Biochemist: The target is a globin domain-containing protein from a Candidatus Manganitrophaceae bacterium.

Target sequence: MSEVRDSFKRISQMGFSDYFYNRLLTSDVKIRAMFHGTDFAKQKKALIDGVYVLIDYHEGGPLGKMSIRRLGEKHNRSHMNIPADLYEIWVDCFILTLSEKDPKFSASLELQWREVLKPGIDHMISNY

Starting minibinder: SREVREIIRELRRILRDLQEAAARAEGEMRELLEELILLAQALIKLLEVYGSVERAYNIAENFLEDARGEGFPPRFMRRFERVRDRLRRVVNQ

Predicted structure:
Amino acid sequence: MSEVRDSFKRISQMGFSDYFYNRLLTSDVKIRAMFHGTDFAKQKKALIDGVYVLIDYHEGGPLGKMSIRRLGEKHNRSHMNIPADLYEIWVDCFILTLSEKDPKFSASLELQWREVLKPGIDHMISNY
Amino acid sequence: SREVREIIRELRRILRDLQEAAARAEGEMRELLEELILLAQALIKLLEVYGSVERAYNIAENFLEDARGEGFPPRFMRRFERVRDRLRRVVNQ
Repeated sequence: MSEVRDSFKRISQMGFSDYFYNRLLTSDVKIRAMFHGTDFAKQKKALIDGVYVLIDYHEGGPLGKMSIRRLGEKHNRSHMNIPADLYEIWVDCFILTLSEKDPKFSASLELQWREVLKPGIDHMISNY
Repeated sequence: SREVREIIRELRRILRDLQEAAARAEGEMRELLEELILLAQALIKLLEVYGSVERAYNIAENFLEDARGEGFPPRFMRRFERVRDRLRRVVNQ
């Protein structure tokens, strides 16, 4: 867990979002189409905040509990409806970007990140 | 910073008052108060553990906008609004 927090702090201090979205948008035609006309400056800021929520959710923290619950309750004000298979692509792109940009990346760190991200993503999938 | 520490102290006072109110509440009011407890705890963690004033401000602002009309007790909502305003001043410095 602390190794993931340290990794998160490192990627928060670099242009990680730029690299991530470049990879995500080239990974799948359906994803690229979904982001047509998107304000990527906003999306890049939302990435790091969203990852923090997922980390906090895995820790049983208050922000994770509150944000995941409210996101499910407030879907009617947002048409961000992401199918379950696209979440899998999202995670793979995140890990690949991490492998390129985090100087301490390792197989162990990858497994820890996947474990950390899974509960919040599974929760969001189950509420769709 | 001194201002951030004062904001944390106010959040802890709000948290204590929320916990006392939630303990005496039932039904929907208790659920609303418990959600405000989560907000206070989240803001304290962001400020104390991560030192992230900007993220704390954004979380508070987003919650206050989304929570309009949901029946949250106004006395607590006003205290969170003052916290959000103090956070904004720190962010803008």

Structural biologist: All structures and binding changes here are computed predictions, not measurements.

Biochemist: What happens with the binder edits L38V, I59K and E70N?

Structural biologist: L38 on helix 2 rests against target P62, K65 and M66, I59 on helix 3 touches target L63, and loop residue E70 forms salt bridges with target R70 and K74. Computed binding goes down sharply. No reliable pose emerges, but placing a charge beside leucine while removing an acid could be costly.

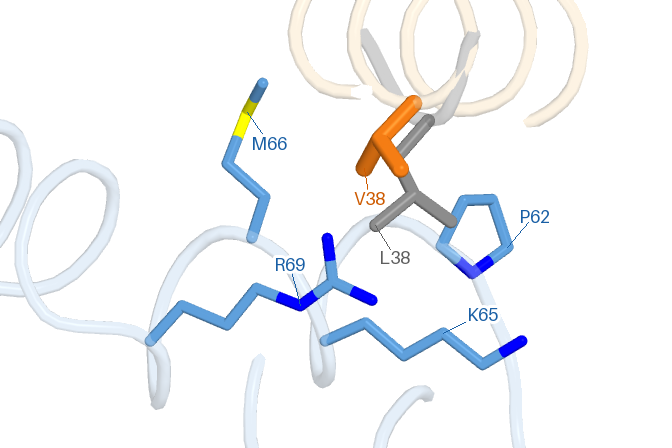
L38V beside target P62, K65, M66 and R69, with the old side chain gray, the new one orange and the target blue. In every panel, a dashed line is a polar contact in that particular model; the text counts only contacts that most of the models share.

Biochemist: And E35A, L38I, Q41N and K45N, all on helix 2?

Structural biologist: E35 pairs with target R70, L38 and Q41 touch target P62, and K45 bridges to target D56 and E59. The combination is predicted to be very damaging. Its placement is uncertain, though losing salt bridges may contribute.

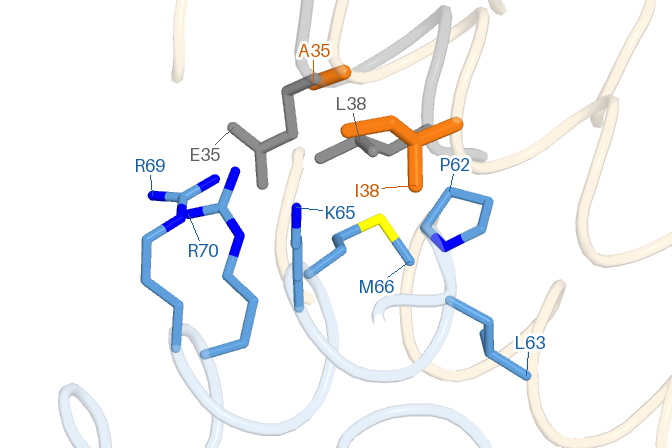
L38I and E35A near target P62, M66 and R70.

Biochemist: What about E70T alone?

Structural biologist: This replaces the acid facing target R70 and K74, and is predicted to destabilize the complex. There is no dependable pose, but that basic patch probably favors a negative charge.

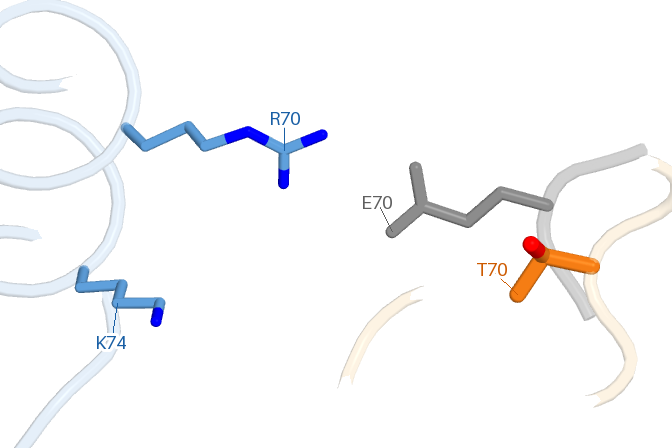
E70T with target R70 and K74.

Biochemist: How do E20R, E35N and A42S fare?

Structural biologist: E20 on helix 1 has no steady contact, E35 pairs with target R70, and A42 on helix 2 touches target P62 and L63. Computed binding goes up, making this candidate the parent for further edits. N35 lies against target R69 and hydrogen-bonds to E73, S42 hydrogen-bonds to the target's L63 backbone, and R20 stays clear. The new bonds may help, but no edit is isolated.

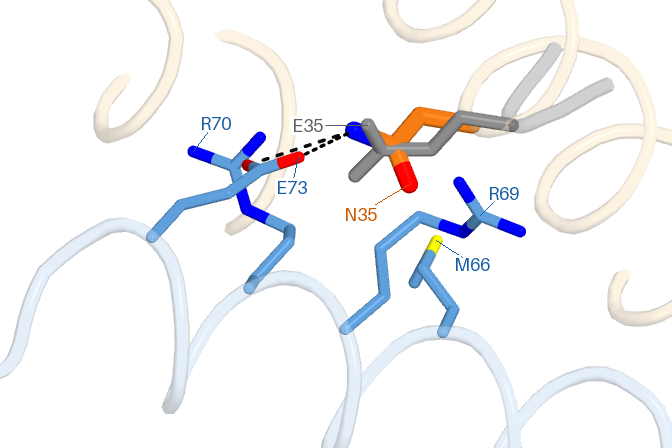
E35N among target M66, R69, R70 and E73.

Biochemist: What about K45F, D66Y and E70Q?

Structural biologist: K45 pairs with target D56 and E59, while D66 on helix 3 and E70 both pair with target R70 and K74. These edits are predicted to destabilize the complex severely. The binder finds no convincing position, perhaps because charge pairing disappears at both patches.

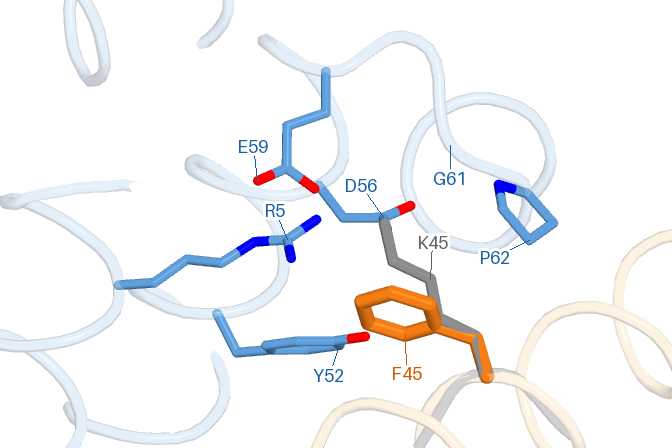
K45F, laid onto the parent's pose, near target Y52, D56 and E59.

Biochemist: And K45L, F63Y and E70D?

Structural biologist: K45 and E70 hold those same salt bridges, and F63 on helix 3 touches target M66 and R70. Computed binding goes down. Y63 keeps its neighbors and D70 its bridges, but L45 only touches target P62. Losing lysine's charge is a plausible cause, though the tyrosine could also matter.

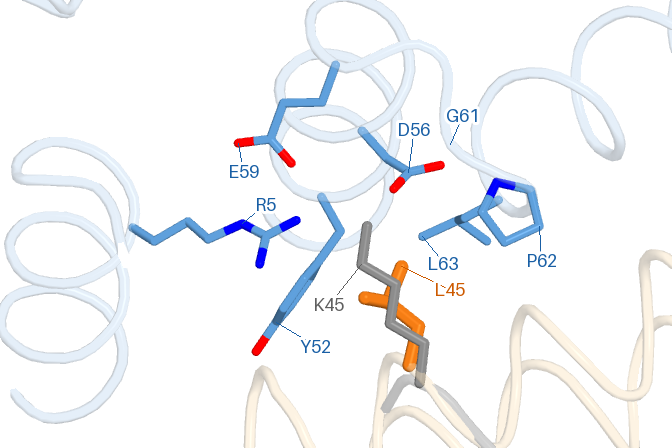
K45L near target D56, E59 and P62.

Biochemist: What does E70D do by itself?

Structural biologist: E70 bridges to target R70 and K74, close to the like-charged E73. Shortening it is predicted to be tolerated, with no clear gain, so the parent stays. D70 retains both bridges, suggesting that charge matters more than length, and that the previous loss involves the other edits.

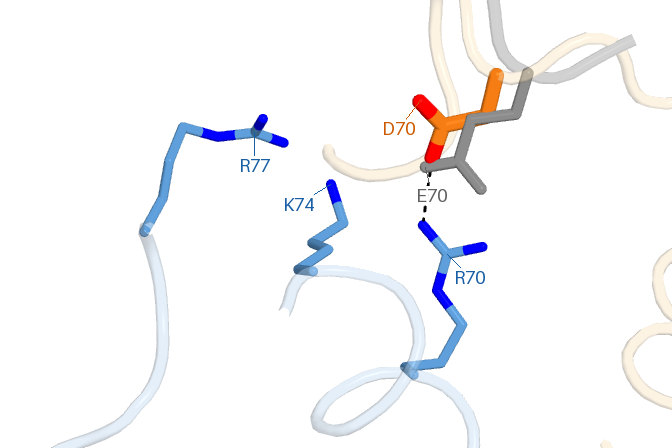
E70D with target R70, K74 and R77.

Biochemist: What about R55S on helix 3?

Structural biologist: R55 lies against target F8 and Y52 and pairs with D49. The edit is predicted to stabilize the complex greatly, and this candidate becomes the parent. S55 hydrogen-bonds to target D49 and still touches Y52. Binder S42 gains a bond to the target's P62 backbone and binder L46 reaches L63, although binder D66 loses its salt bridges. The smaller side chain may let the helices settle more snugly.

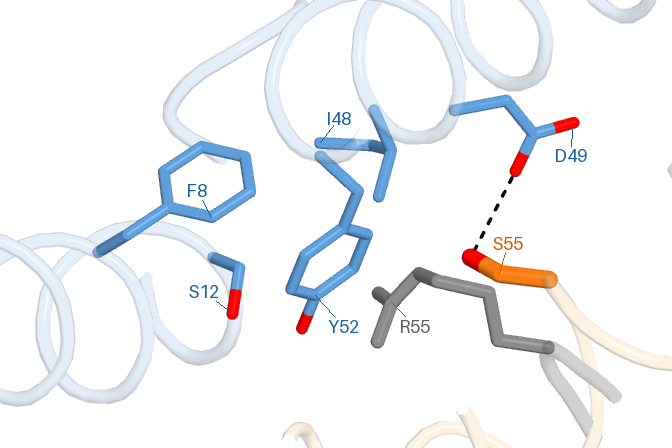
R55S near target F8, D49 and Y52.

Biochemist: And S42Y, K45R, L46F and V49D along helix 2?

Structural biologist: S42 bonds to the target backbone, K45 pairs with target D56 and E59, L46 touches target Y52 and L63, and V49 meets target R5. Computed binding goes down steeply. With no trustworthy pose, I can only suggest that the aromatic rings crowd a close-fitting surface.

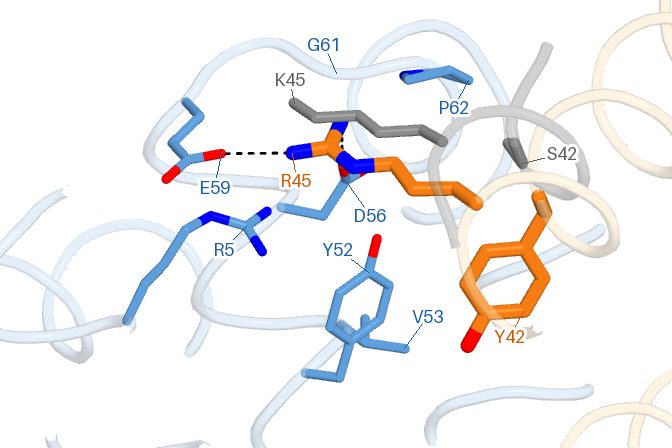
K45R and S42Y near target Y52, D56, E59 and P62.

Biochemist: What comes of Y57H?

Structural biologist: Y57 on helix 3 has no lasting target contact. Computed binding is essentially unchanged, and the parent is retained. H57 makes no steady contact either, which probably explains the indifference.

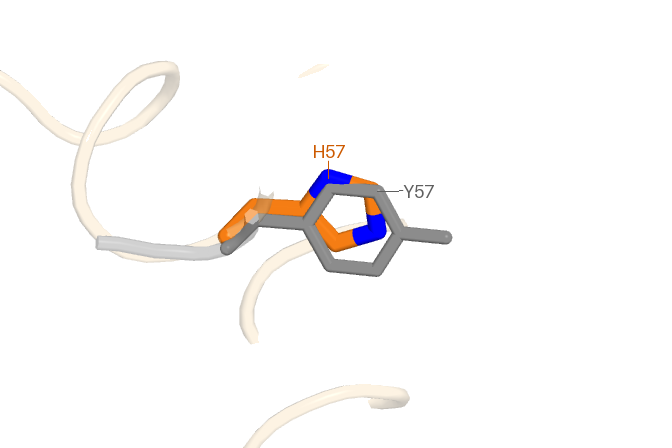
Y57H, with no target residue near enough to draw.

Biochemist: And Y57H together with E31D, L47Q and S52A?

Structural biologist: Loop residue S52 touches target Y52, while Y57 and helix 2's E31 and L47 lack steady contacts. The set is predicted to be advantageous and gives the new parent. D31 makes a backbone hydrogen bond with target R69, A52 still meets Y52, and Q47 and H57 stay clear. Binder N62 and F63 now reach target H75 and L71, respectively. A subtle repositioning may be responsible, but no single edit can take the credit.

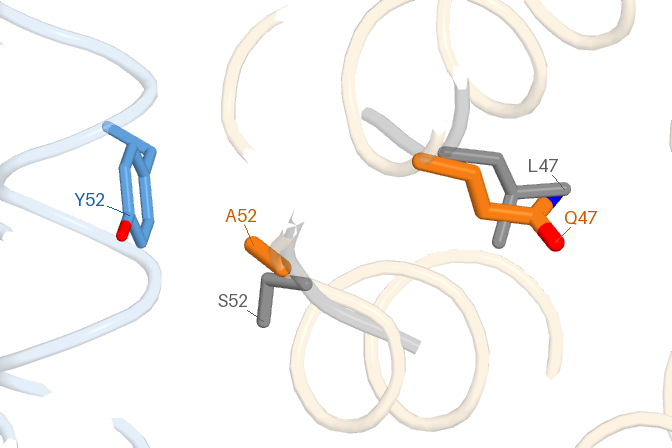
S52A and L47Q with target Y52.

Biochemist: How about K45R, N62R, D66N and A67L?

Structural biologist: K45 pairs with target D56 and E59. On helix 3, N62 touches target H75, D66 hydrogen-bonds to H75 and touches L71, and A67 grazes L71. The candidate is predicted to be damaging. R45 keeps its bridges, R62 gains one with target D49, and L67 rests on L71, but N66 scarcely reaches the target. Binder D31, F63 and E70 lose their links to target R69, L71 and R70, respectively, which may outweigh the gains.

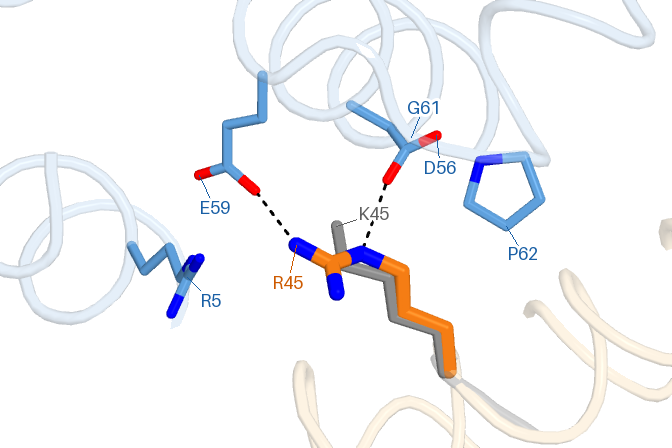
K45R near target R5, D56, E59 and P62.

Biochemist: What does N35Q do?

Structural biologist: N35 lies against target R69. With the longer amide, computed binding goes down. Q35 keeps that contact and hydrogen-bonds to target R70, yet binder D31, N62 and F63 lose their contacts with target R69, H75 and L71. The extra length may nudge the binder out of its seating.

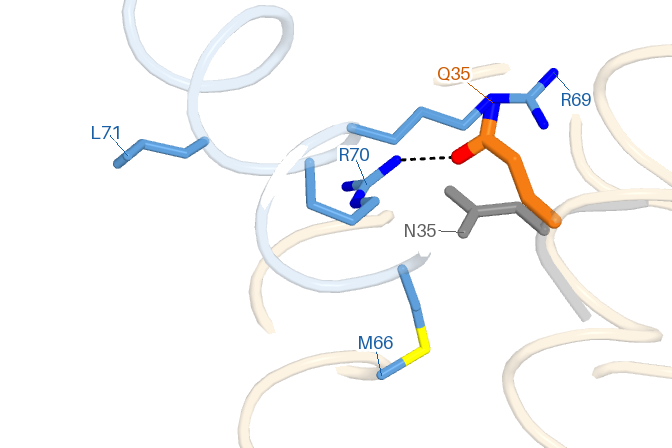
N35Q among target M66, R69, R70 and L71.

Biochemist: And A21D, N35E and L38E?

Structural biologist: A21 on helix 1 has no steady contact, N35 touches target R69, and L38 covers target P62, K65 and M66. This is predicted to destabilize the complex. D21 stays clear, E35 bridges to target R69 and R70 but approaches the acidic E73, and E38 pairs with R69 while leaving P62 and K65. The new salt bridges apparently fail to repay the lost packing.

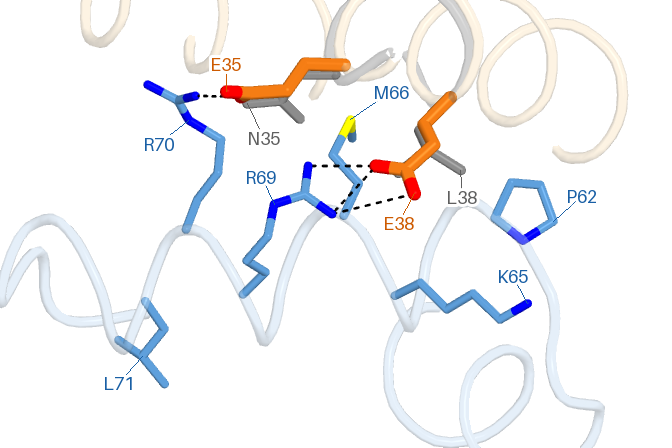
L38E and N35E near target P62, M66, R69 and R70.

Biochemist: What about L38V, I59V and F63Y?

Structural biologist: L38 covers that same patch, I59 touches target D49 and L63, and F63 touches target M66 and L71. Though conservative, the edits are predicted to be highly damaging. The pose is unresolved; trimming two hydrophobic side chains and adding a hydroxyl may spoil the fit.

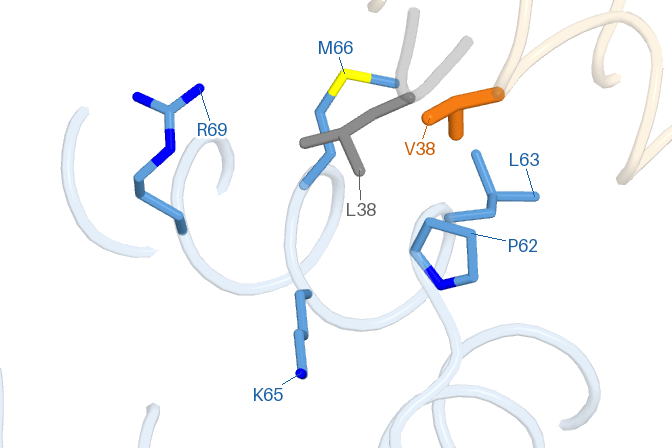
L38V near target P62, K65 and M66.

Biochemist: And F72M?

Structural biologist: F72, in a loop, rests on target L71. Computed binding goes down, so the parent stands. M72 has no steady contact, and binder D31, N62 and F63 again lose target R69, H75 and L71. The rigid ring may brace this end of the interface.

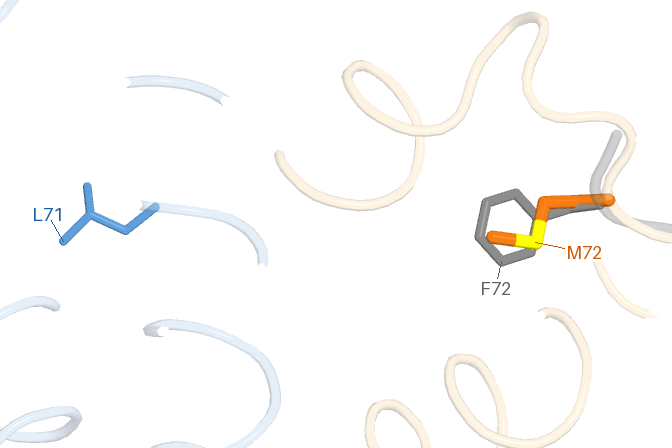
F72M beside target L71.

Biochemist: Which candidate is best overall?

Structural biologist: The one carrying E20R, E31D, E35N, A42S, L47Q, S52A, R55S and Y57H. Its modelled interface is confident, and its computed binding is far above the starting design's.

Final sequence: SREVREIIRELRRILRDLQRAAARAEGEMRDLLENLILLAQSLIKLQEVYGAVESAHNIAENFLEDARGEGFPPRFMRRFERVRDRLRRVVNQ

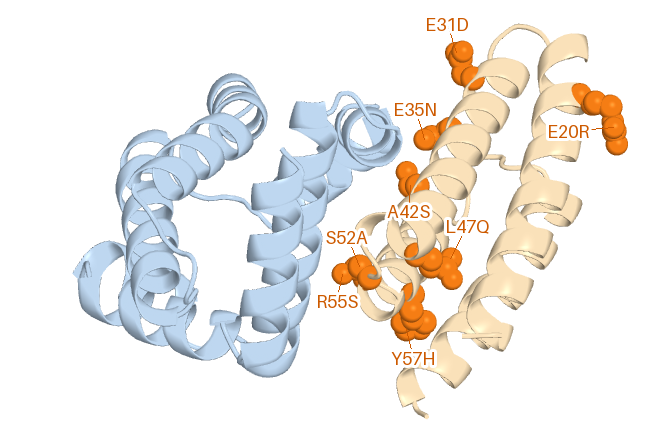
The whole final complex, with the target pale blue, the binder pale orange and side chains that differ from the start as orange spheres.

Biochemist: So what does this target want from a binder?

Structural biologist: The predictions favor a hydrophobic face of binder L38, L39, L46, I59 and F63 over target Y52, P62, L63, M66 and L71, with binder F72 also on L71. Charged partners flank it: lysine at binder 45 for target D56 and E59, and an acid at binder 70 for target R70.

They also favor compact polar residues. Serine at binder 55, facing target D49, has the clearest support, while serine at 42, asparagine at 35 and aspartate at 66 rest mainly on combined edits. They disfavor neutralizing binder 70, lengthening N35 and swapping F72 for methionine. Less directly, they argue against removing the charge at 45, adding bulk at 42, and shrinking or charging 38 and 59. An extra salt bridge or hydrogen bond seems a poor trade when it disturbs the surrounding fit.